# Fitting a minibinder to a phage tail assembly chaperone

An arginine projects from a short helix of the target, a phage tail assembly chaperone protein from Cohaesibacter, offering a positive charge, hydrogen-bond donors and a long stalk to pack against. A 94-residue minibinder was modelled against this surface. All structures and effects here were computed, and none was confirmed by experiment.

Target: MTLHDKLLRVANSYSEIVSRRLSAVSRQFFNDGQKLLAIEHGATLTCIRYEQAMRDFALNWPEGSEWPSDVDWPSDVPRQSVAKEPA

Starting binder: SLYEREVEKYSKDELKRLIRERGKDALDEIMDVPLLVLGVRPSPEVNEIINKAHESDDVDEMVRLMRKAMIVQPKLFEAFKIYVKKVKEEEKNQ

Co-folded model of the target and the binder:
Amino acid sequence: MTLHDKLLRVANSYSEIVSRRLSAVSRQFFNDGQKLLAIEHGATLTCIRYEQAMRDFALNWPEGSEWPSDVDWPSDVPRQSVAKEPA
Amino acid sequence: SLYEREVEKYSKDELKRLIRERGKDALDEIMDVPLLVLGVRPSPEVNEIINKAHESDDVDEMVRLMRKAMIVQPKLFEAFKIYVKKVKEEEKNQ
């Protein structure tokens, strides 16, 4: 999978989980409601911008929801919160 | 100018109706047409205008902002007319 395929996979999964249009997700994460649609149709990102977007999705991933199994979790983001263990 | 008057005249009632009926989804549906049909990205200025429209709770403000976007980037008025034709055809088939 290309970097853009991985980003789109994550973005579409987020869109389904939170029940929001892809344009709304695009606005939330890129401040541009047409960015994800443009990427889907061949627009590119720098590697730095791709990595930032993946971190942003990971940091905002809905608690308890699955991350796409075919895309690696960003190595520099702690995995989702773990329930506090009783003493 | 004549273009600005044409945009205002054509878009005034149609934008308001569409936003009232479809909410902010109408803003996104209109903005998809430039890229998908016309091969045109919104300019940075237009993107800022559209973001402000999404933040507003006032339909008249949303209409004014969308008309402003069409004046700044004329391809958006072309896109809006395409969108309106599609919606009206769907309504006739109901």

The binder's second helix faced the target's Arg21, Ser23 and Arg27. The following loop lay over the target's Gln34, Leu37 and Ala38, and the third helix met its Arg27, Asn31 and Asp32. Every swap was made in the binder, and each design was built from the running best and compared with it.

## 1. H54Y

His54, in the binder's third helix, hydrogen-bonded to the target's Arg27 and packed against it. Within the binder, H54Y decreased the predicted affinity. No reliable pose emerged, perhaps because the larger ring fitted poorly beside the arginine.

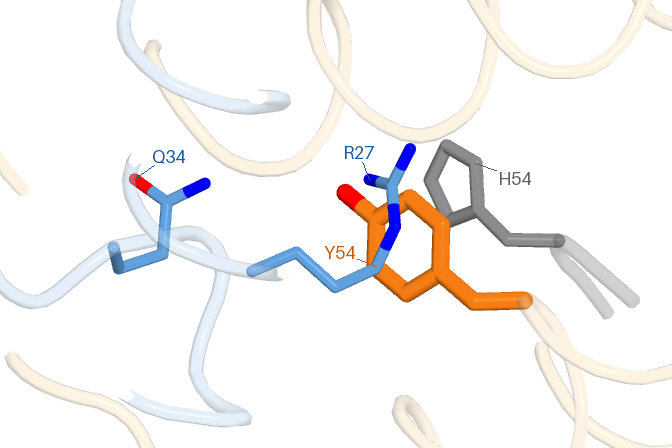
H54Y near the target's Arg27 and Gln34, with the old side chain gray, the new one orange and target residues blue. These views use one predicted model apiece and draw its polar contacts as dashes; some don't hold up in repeat predictions, and the text doesn't count them.

## 2. M31H and N47H

Met31, in the second helix, rested on the target's Gln34. Asn47, in the third, hydrogen-bonded to the target's Asn31 backbone and touched its Asp32. Predicted affinity diminished versus the running best, and the binding mode became uncertain. A rigid ring may have replaced the amide poorly, though either swap could have been responsible.

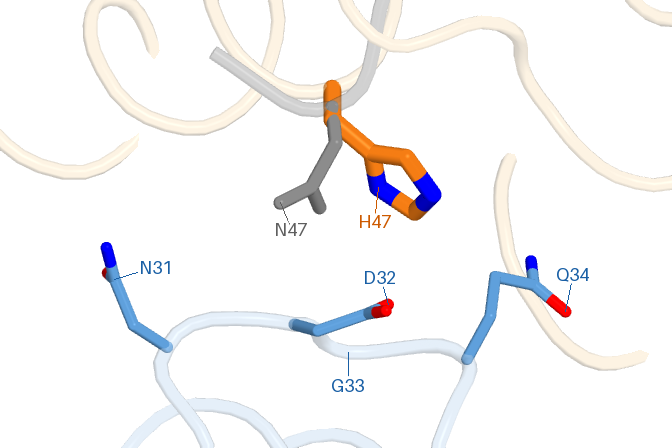
N47H beside the target's Asn31, Asp32, Gly33 and Gln34.

## 3. P42A

Pro42, in the binder's loop, packed against the target's Gln34. With P42A, the binder was expected to bind more tightly, and this became the running best.

Ala42 made a backbone hydrogen bond to Gln34, plausibly because alanine has the backbone NH that proline lacks. The pose also shifted. The binder's Asp28 traded its salt bridge with the target's Arg27 for one with Arg21, while the binder's Asp32 took up Arg27.

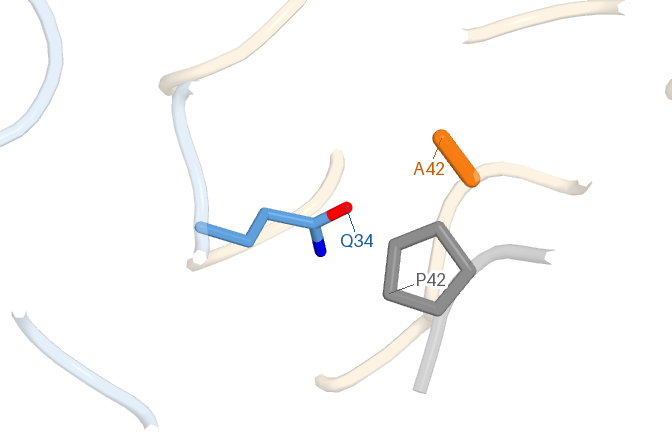
P42A next to the target's Gln34.

## 4. L36M and A42L

In the loop, Leu36 lay against the target's Gln34 and Leu37, and Ala42 bonded to Gln34 through its backbone. I would call this pair a loser for predicted binding.

Leu42 kept the bond and added packing on Gln34, but Met36 touched only Leu37. The pose moved and the salt bridges rearranged. Methionine may have filled the space less well, although its effect was not isolated.

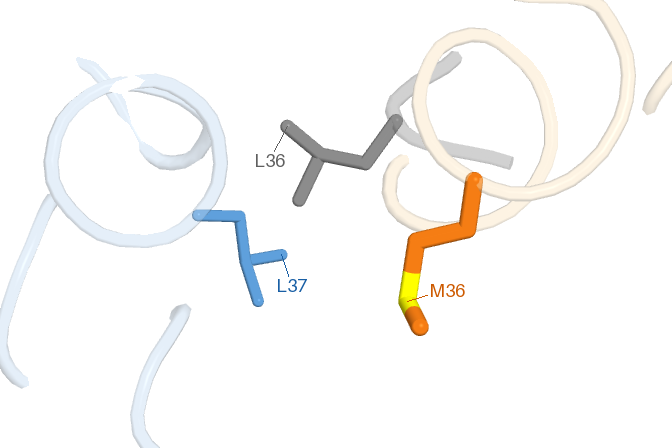
L36M near the target's Leu37, with the old binder laid onto the new pose.

## 5. E29D, R41A and I50M

Glu29, in the second helix, formed a salt bridge with the target's Arg21. The loop's Arg41 paired with the target's Asp32 and lay on Gln34, close to the like-charged Lys35. Ile50, in the third helix, leaned on the target's Arg27.

Introducing these swaps lowered the modelled affinity and left no dependable pose. Shortening one charged side chain and removing another could have weakened the charge pairing.

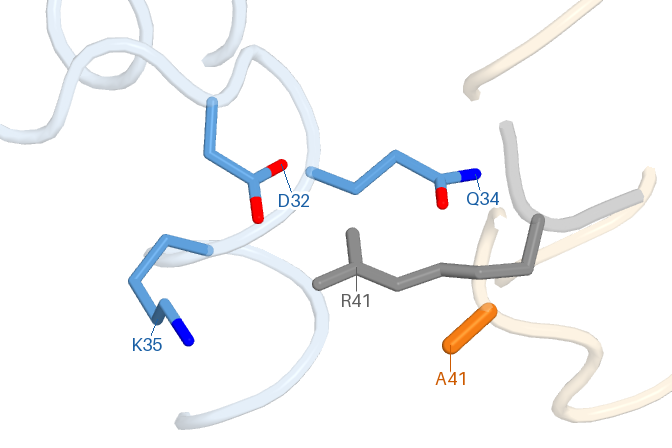
R41A near the target's Asp32, Gln34 and Lys35.

## 6. L35V and N47S

The loop's Leu35 touched the target's Gln34, while Asn47 hydrogen-bonded to its Arg27 and Asn31 backbone. It seemed that these swaps left predicted affinity far lower. The binder could not be placed with confidence. Serine may have been too short to span those partners; Asn47 had now been replaced in both directions of size without benefit, though never alone.

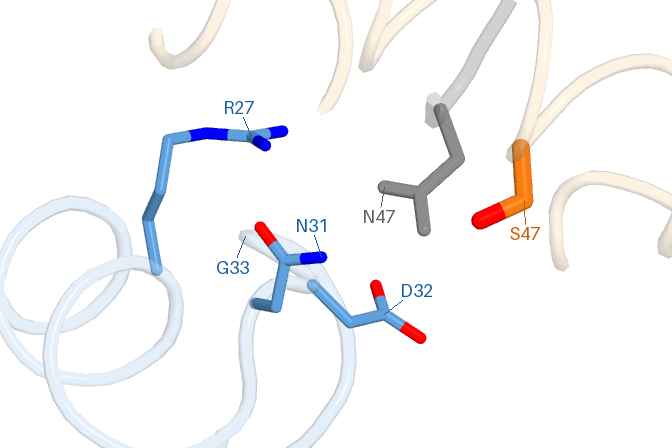
N47S among the target's Arg27, Asn31, Asp32 and Gly33.

## 7. V40N and V59I

The loop's Val40 made a backbone hydrogen bond to the target's Gln34, and Val59, in the fourth helix, had no lasting target contact. Within the binder, these changes increased the computed affinity, and both were kept.

Asn40 preserved the bond and Ile59 stayed off the target, so their own contacts did not explain the gain. Elsewhere, the binder's Asp28 moved its salt bridge from the target's Arg21 back to Arg27.

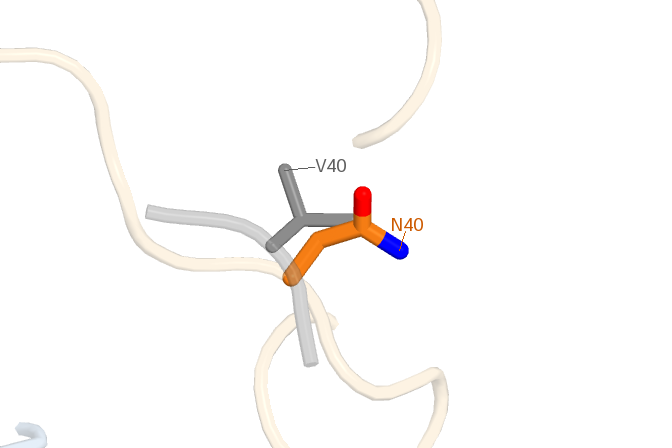
V40N, with the old binder laid onto the new pose and no target residue close enough to draw.

## 8. R41E, A42L and L65Y

Arg41 paired with the target's Asp32 and hydrogen-bonded to Gln34, which also bonded to the Ala42 backbone. Leu65, in the fourth helix, made no regular target contact. Predicted affinity fell sharply versus the running best, and no credible pose remained. Glutamate might have suited the target's nearby Lys35, but it probably faced repulsion from the target's Asp32.

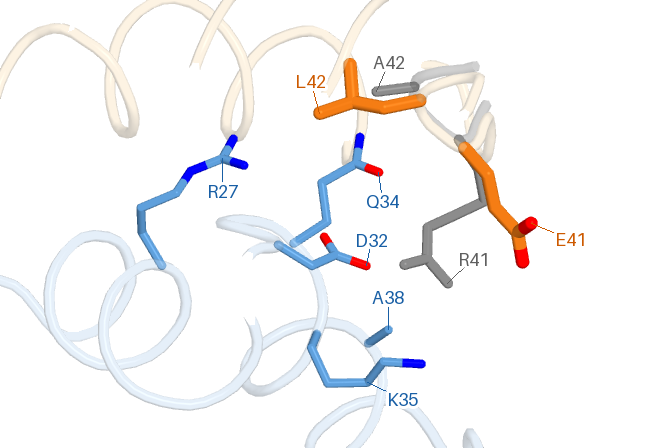
R41E and A42L near the target's Asp32, Gln34 and Lys35, with the variant laid onto the earlier pose.

## 9. E21L, R41E and A42L

The same loop swaps, at residues holding the target's Asp32 and Gln34, were combined with one at Glu21, a first-helix residue without a stable target contact. With these, the binder was expected to bind far less tightly. Its placement was again uncertain, which cast suspicion on the shared loop swaps.

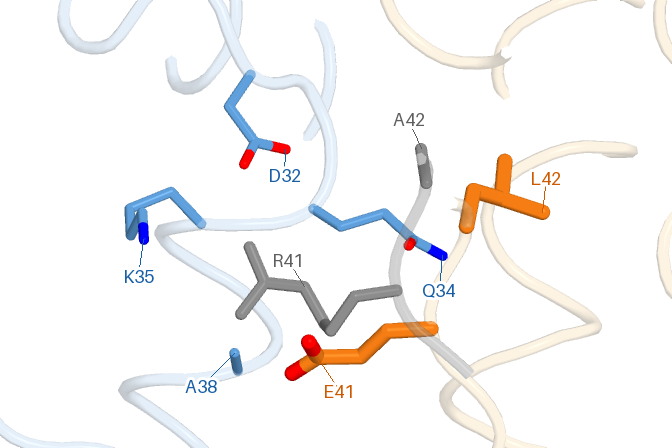
R41E and A42L beside the target's Asp32, Gln34, Lys35 and Ala38.

## 10. L36I and D57E

Leu36 now packed against the target's Gln34, Leu37 and Ala38. Asp57, in a later binder loop, had no consistent partner on the target. I would count this design a loser in predicted affinity.

Ile36 retained only Gln34, and Glu57 remained off the interface. Isoleucine branches nearer the backbone and, like methionine, apparently covered this patch less fully than leucine.

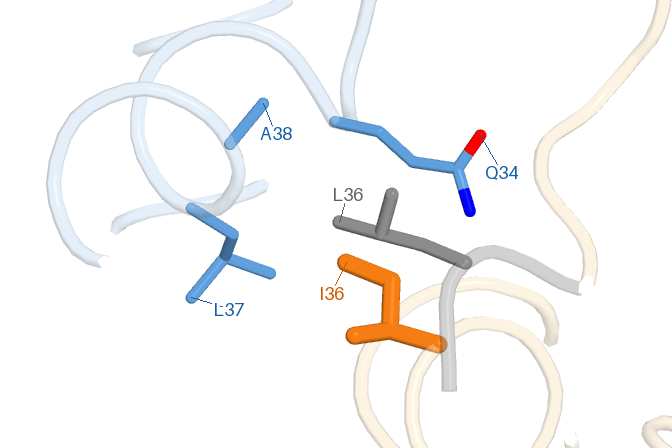
L36I against the target's Gln34, Leu37 and Ala38.

## 11. R41E and H54F

Arg41 engaged the target's Asp32 and Gln34, while His54 rested on its Arg27. Introducing both swaps greatly lowered the predicted affinity, with no trustworthy pose. Charge reversal was a likely cause, and phenylalanine, like tyrosine, may have been too bulky at position 54.

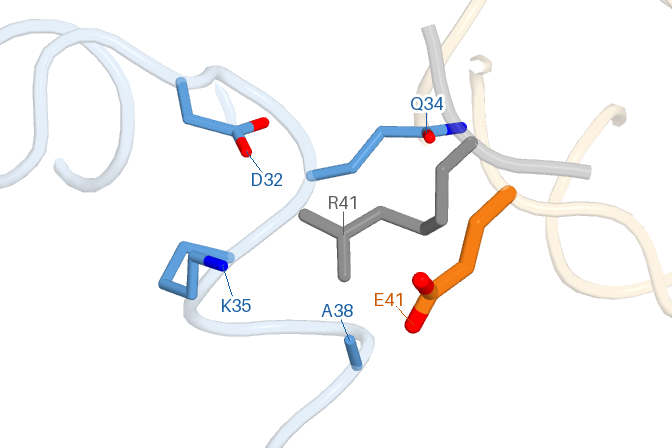
R41E near the target's Asp32, Gln34, Lys35 and Ala38.

## 12. P34E and L35P

At the start of the binder's loop, Pro34 had no persistent target contact and Leu35 only grazed the target's Gln34. Moving the proline one place along appeared to leave modelled affinity higher, and both swaps were carried forward.

Neither new residue held the target, but the binder's Asp32 switched its salt bridge from the target's Arg27 to Arg21. Proline restricts the backbone, so its relocation may have reshaped the loop and adjusted the neighboring helix.

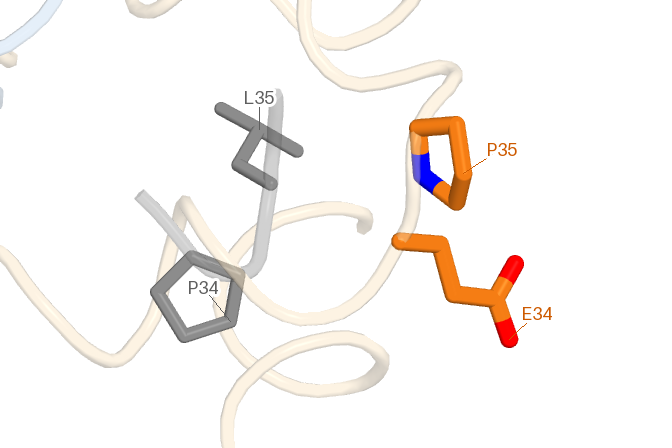
P34E and L35P, with the old binder laid onto the new pose and no target residue close enough to draw.

## 13. D25E and D28R

In the second helix, Asp25 paired with the target's Arg20 and touched Ala24, while Asp28 paired with Arg27 and touched Ser23. Within the binder, these changes decreased predicted affinity severely, and no convincing pose was found. D25E kept its charge, so the likelier cause was D28R, which brought a positive charge to an arginine-rich surface.

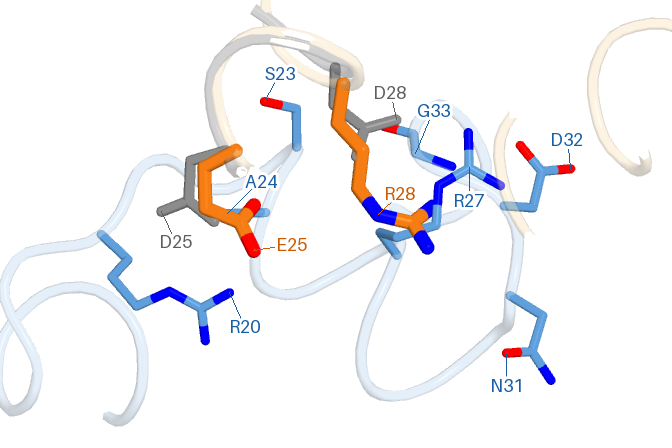
D25E and D28R near the target's Arg20, Ser23, Ala24 and Arg27, with the variant laid onto the earlier pose.

## 14. R41E and A42P

Arg41 still paired with the target's Asp32, and the Ala42 backbone still bonded to its Gln34. Computed affinity dropped steeply versus the running best.

Glu41 lost the salt bridge and merely brushed Gln34. Pro42 packed on Gln34 without the backbone bond. Both losses probably mattered, consistent with the earlier gain from P42A alone.

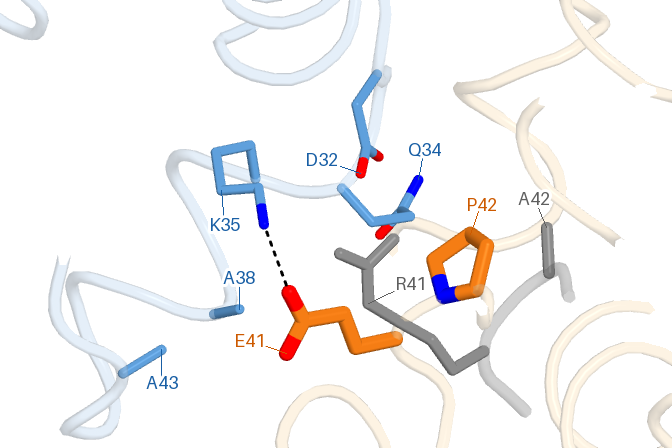
R41E and A42P near the target's Asp32, Gln34, Lys35 and Ala38.

## 15. D28H, E29A and N40K

Asp28 and Glu29 formed salt bridges with the target's Arg27 and Arg21, respectively, and the Asn40 backbone bonded to its Gln34. With these swaps, the binder was expected to bind much less tightly. The pose was unresolved, plausibly because the helix had lost negative charges that complemented the arginines.

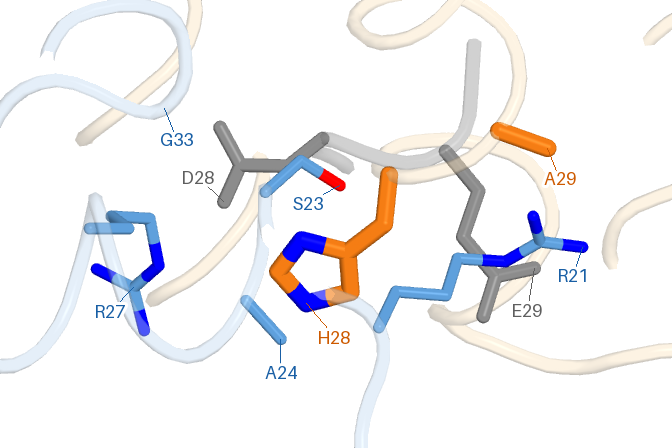
D28H and E29A facing the target's Arg21, Ser23, Ala24 and Arg27.

## 16. A42L, M62I and L65Y

Ala42 held the target's Gln34 through its backbone, while Met62 and Leu65, in the fourth helix, had no sustained target contact. I would call this combination a winner for predicted binding, and it became the running best.

Leu42 kept the bond and added packing on Gln34; Ile62 and Tyr65 stayed off the target. No swap could be credited alone. However, A42L was evidently tolerable, suggesting that its companions L36M and R41E had driven the earlier losses.

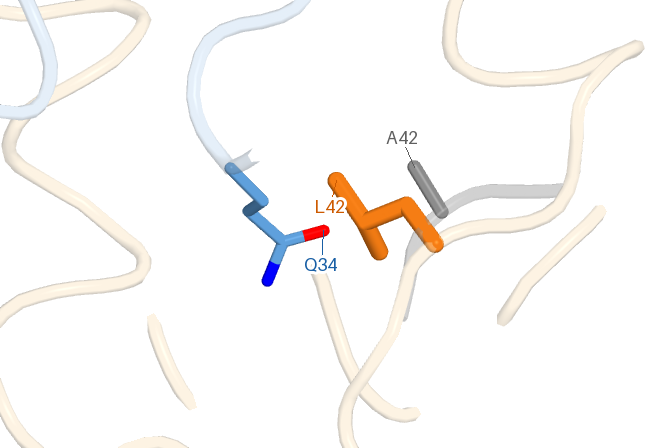
A42L against the target's Gln34.

## 17. M31R and L42I

Met31 scarcely touched the target's Gln34, whereas Leu42 both packed against it and bonded to it. Introducing these swaps lowered the predicted affinity substantially and gave no secure pose. Arginine may have been repelled by the target's positive charges, or isoleucine may have strained the loop; the design could not separate these explanations.

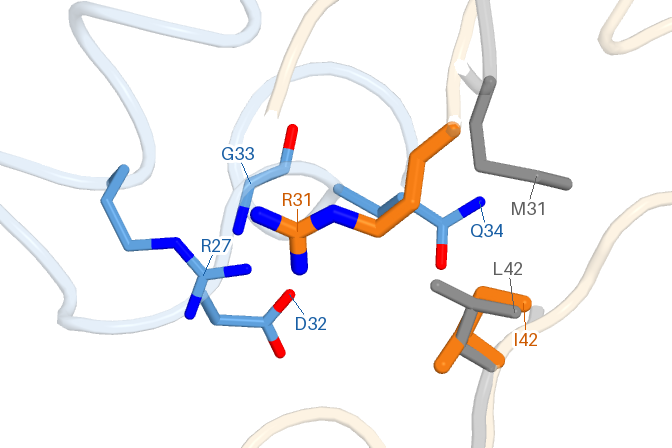
M31R and L42I near the target's Arg27, Asp32, Gly33 and Gln34, with the variant laid onto the earlier pose.

## What the target favored

Design 16 was the overall best, with a confidently modelled interface and far better predicted binding than the start. Its net swaps were P34E, L35P, V40N, P42L, V59I, M62I and L65Y.

Final binder: SLYEREVEKYSKDELKRLIRERGKDALDEIMDVEPLVLGNRLSPEVNEIINKAHESDDIDEIVRYMRKAMIVQPKLFEAFKIYVKKVKEEEKNQ

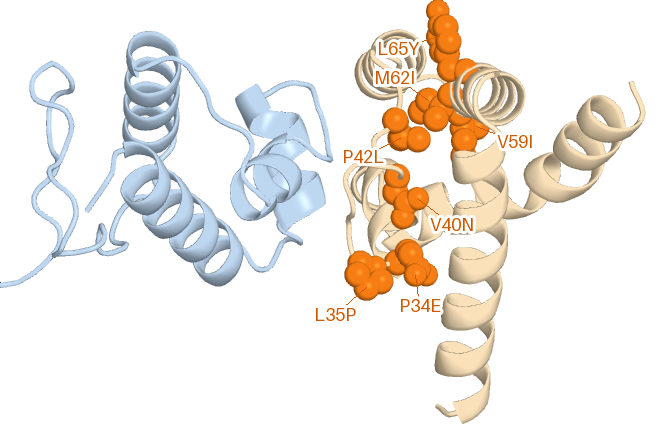
The final complex, with the target pale blue, the binder pale orange and side chains that differ from the start as orange spheres.

The predictions favored an acidic second helix, with the binder's Asp25, Asp28, Glu29 and Asp32 facing the target's Arg20, Arg21 and Arg27. In the third helix, they favored the amides of Asn47 and Asn51, which hydrogen-bonded to the target's Arg27 and Asn31 backbone, with Ile50 and His54 packed against that arginine.

In the binder's loop, they favored Leu36 over the target's Gln34, Leu37 and Ala38, a positive Arg41 opposite its Asp32, and backbone hydrogen bonds from positions 40 and 42 to its Gln34. Alanine or leucine served at position 42.

The clearest things to avoid, each tested alone, were proline at binder position 42 and tyrosine at 54. Combined swaps also argued against glutamate at 41, losing the negative charge at 28, and replacing Leu36 or Asn47.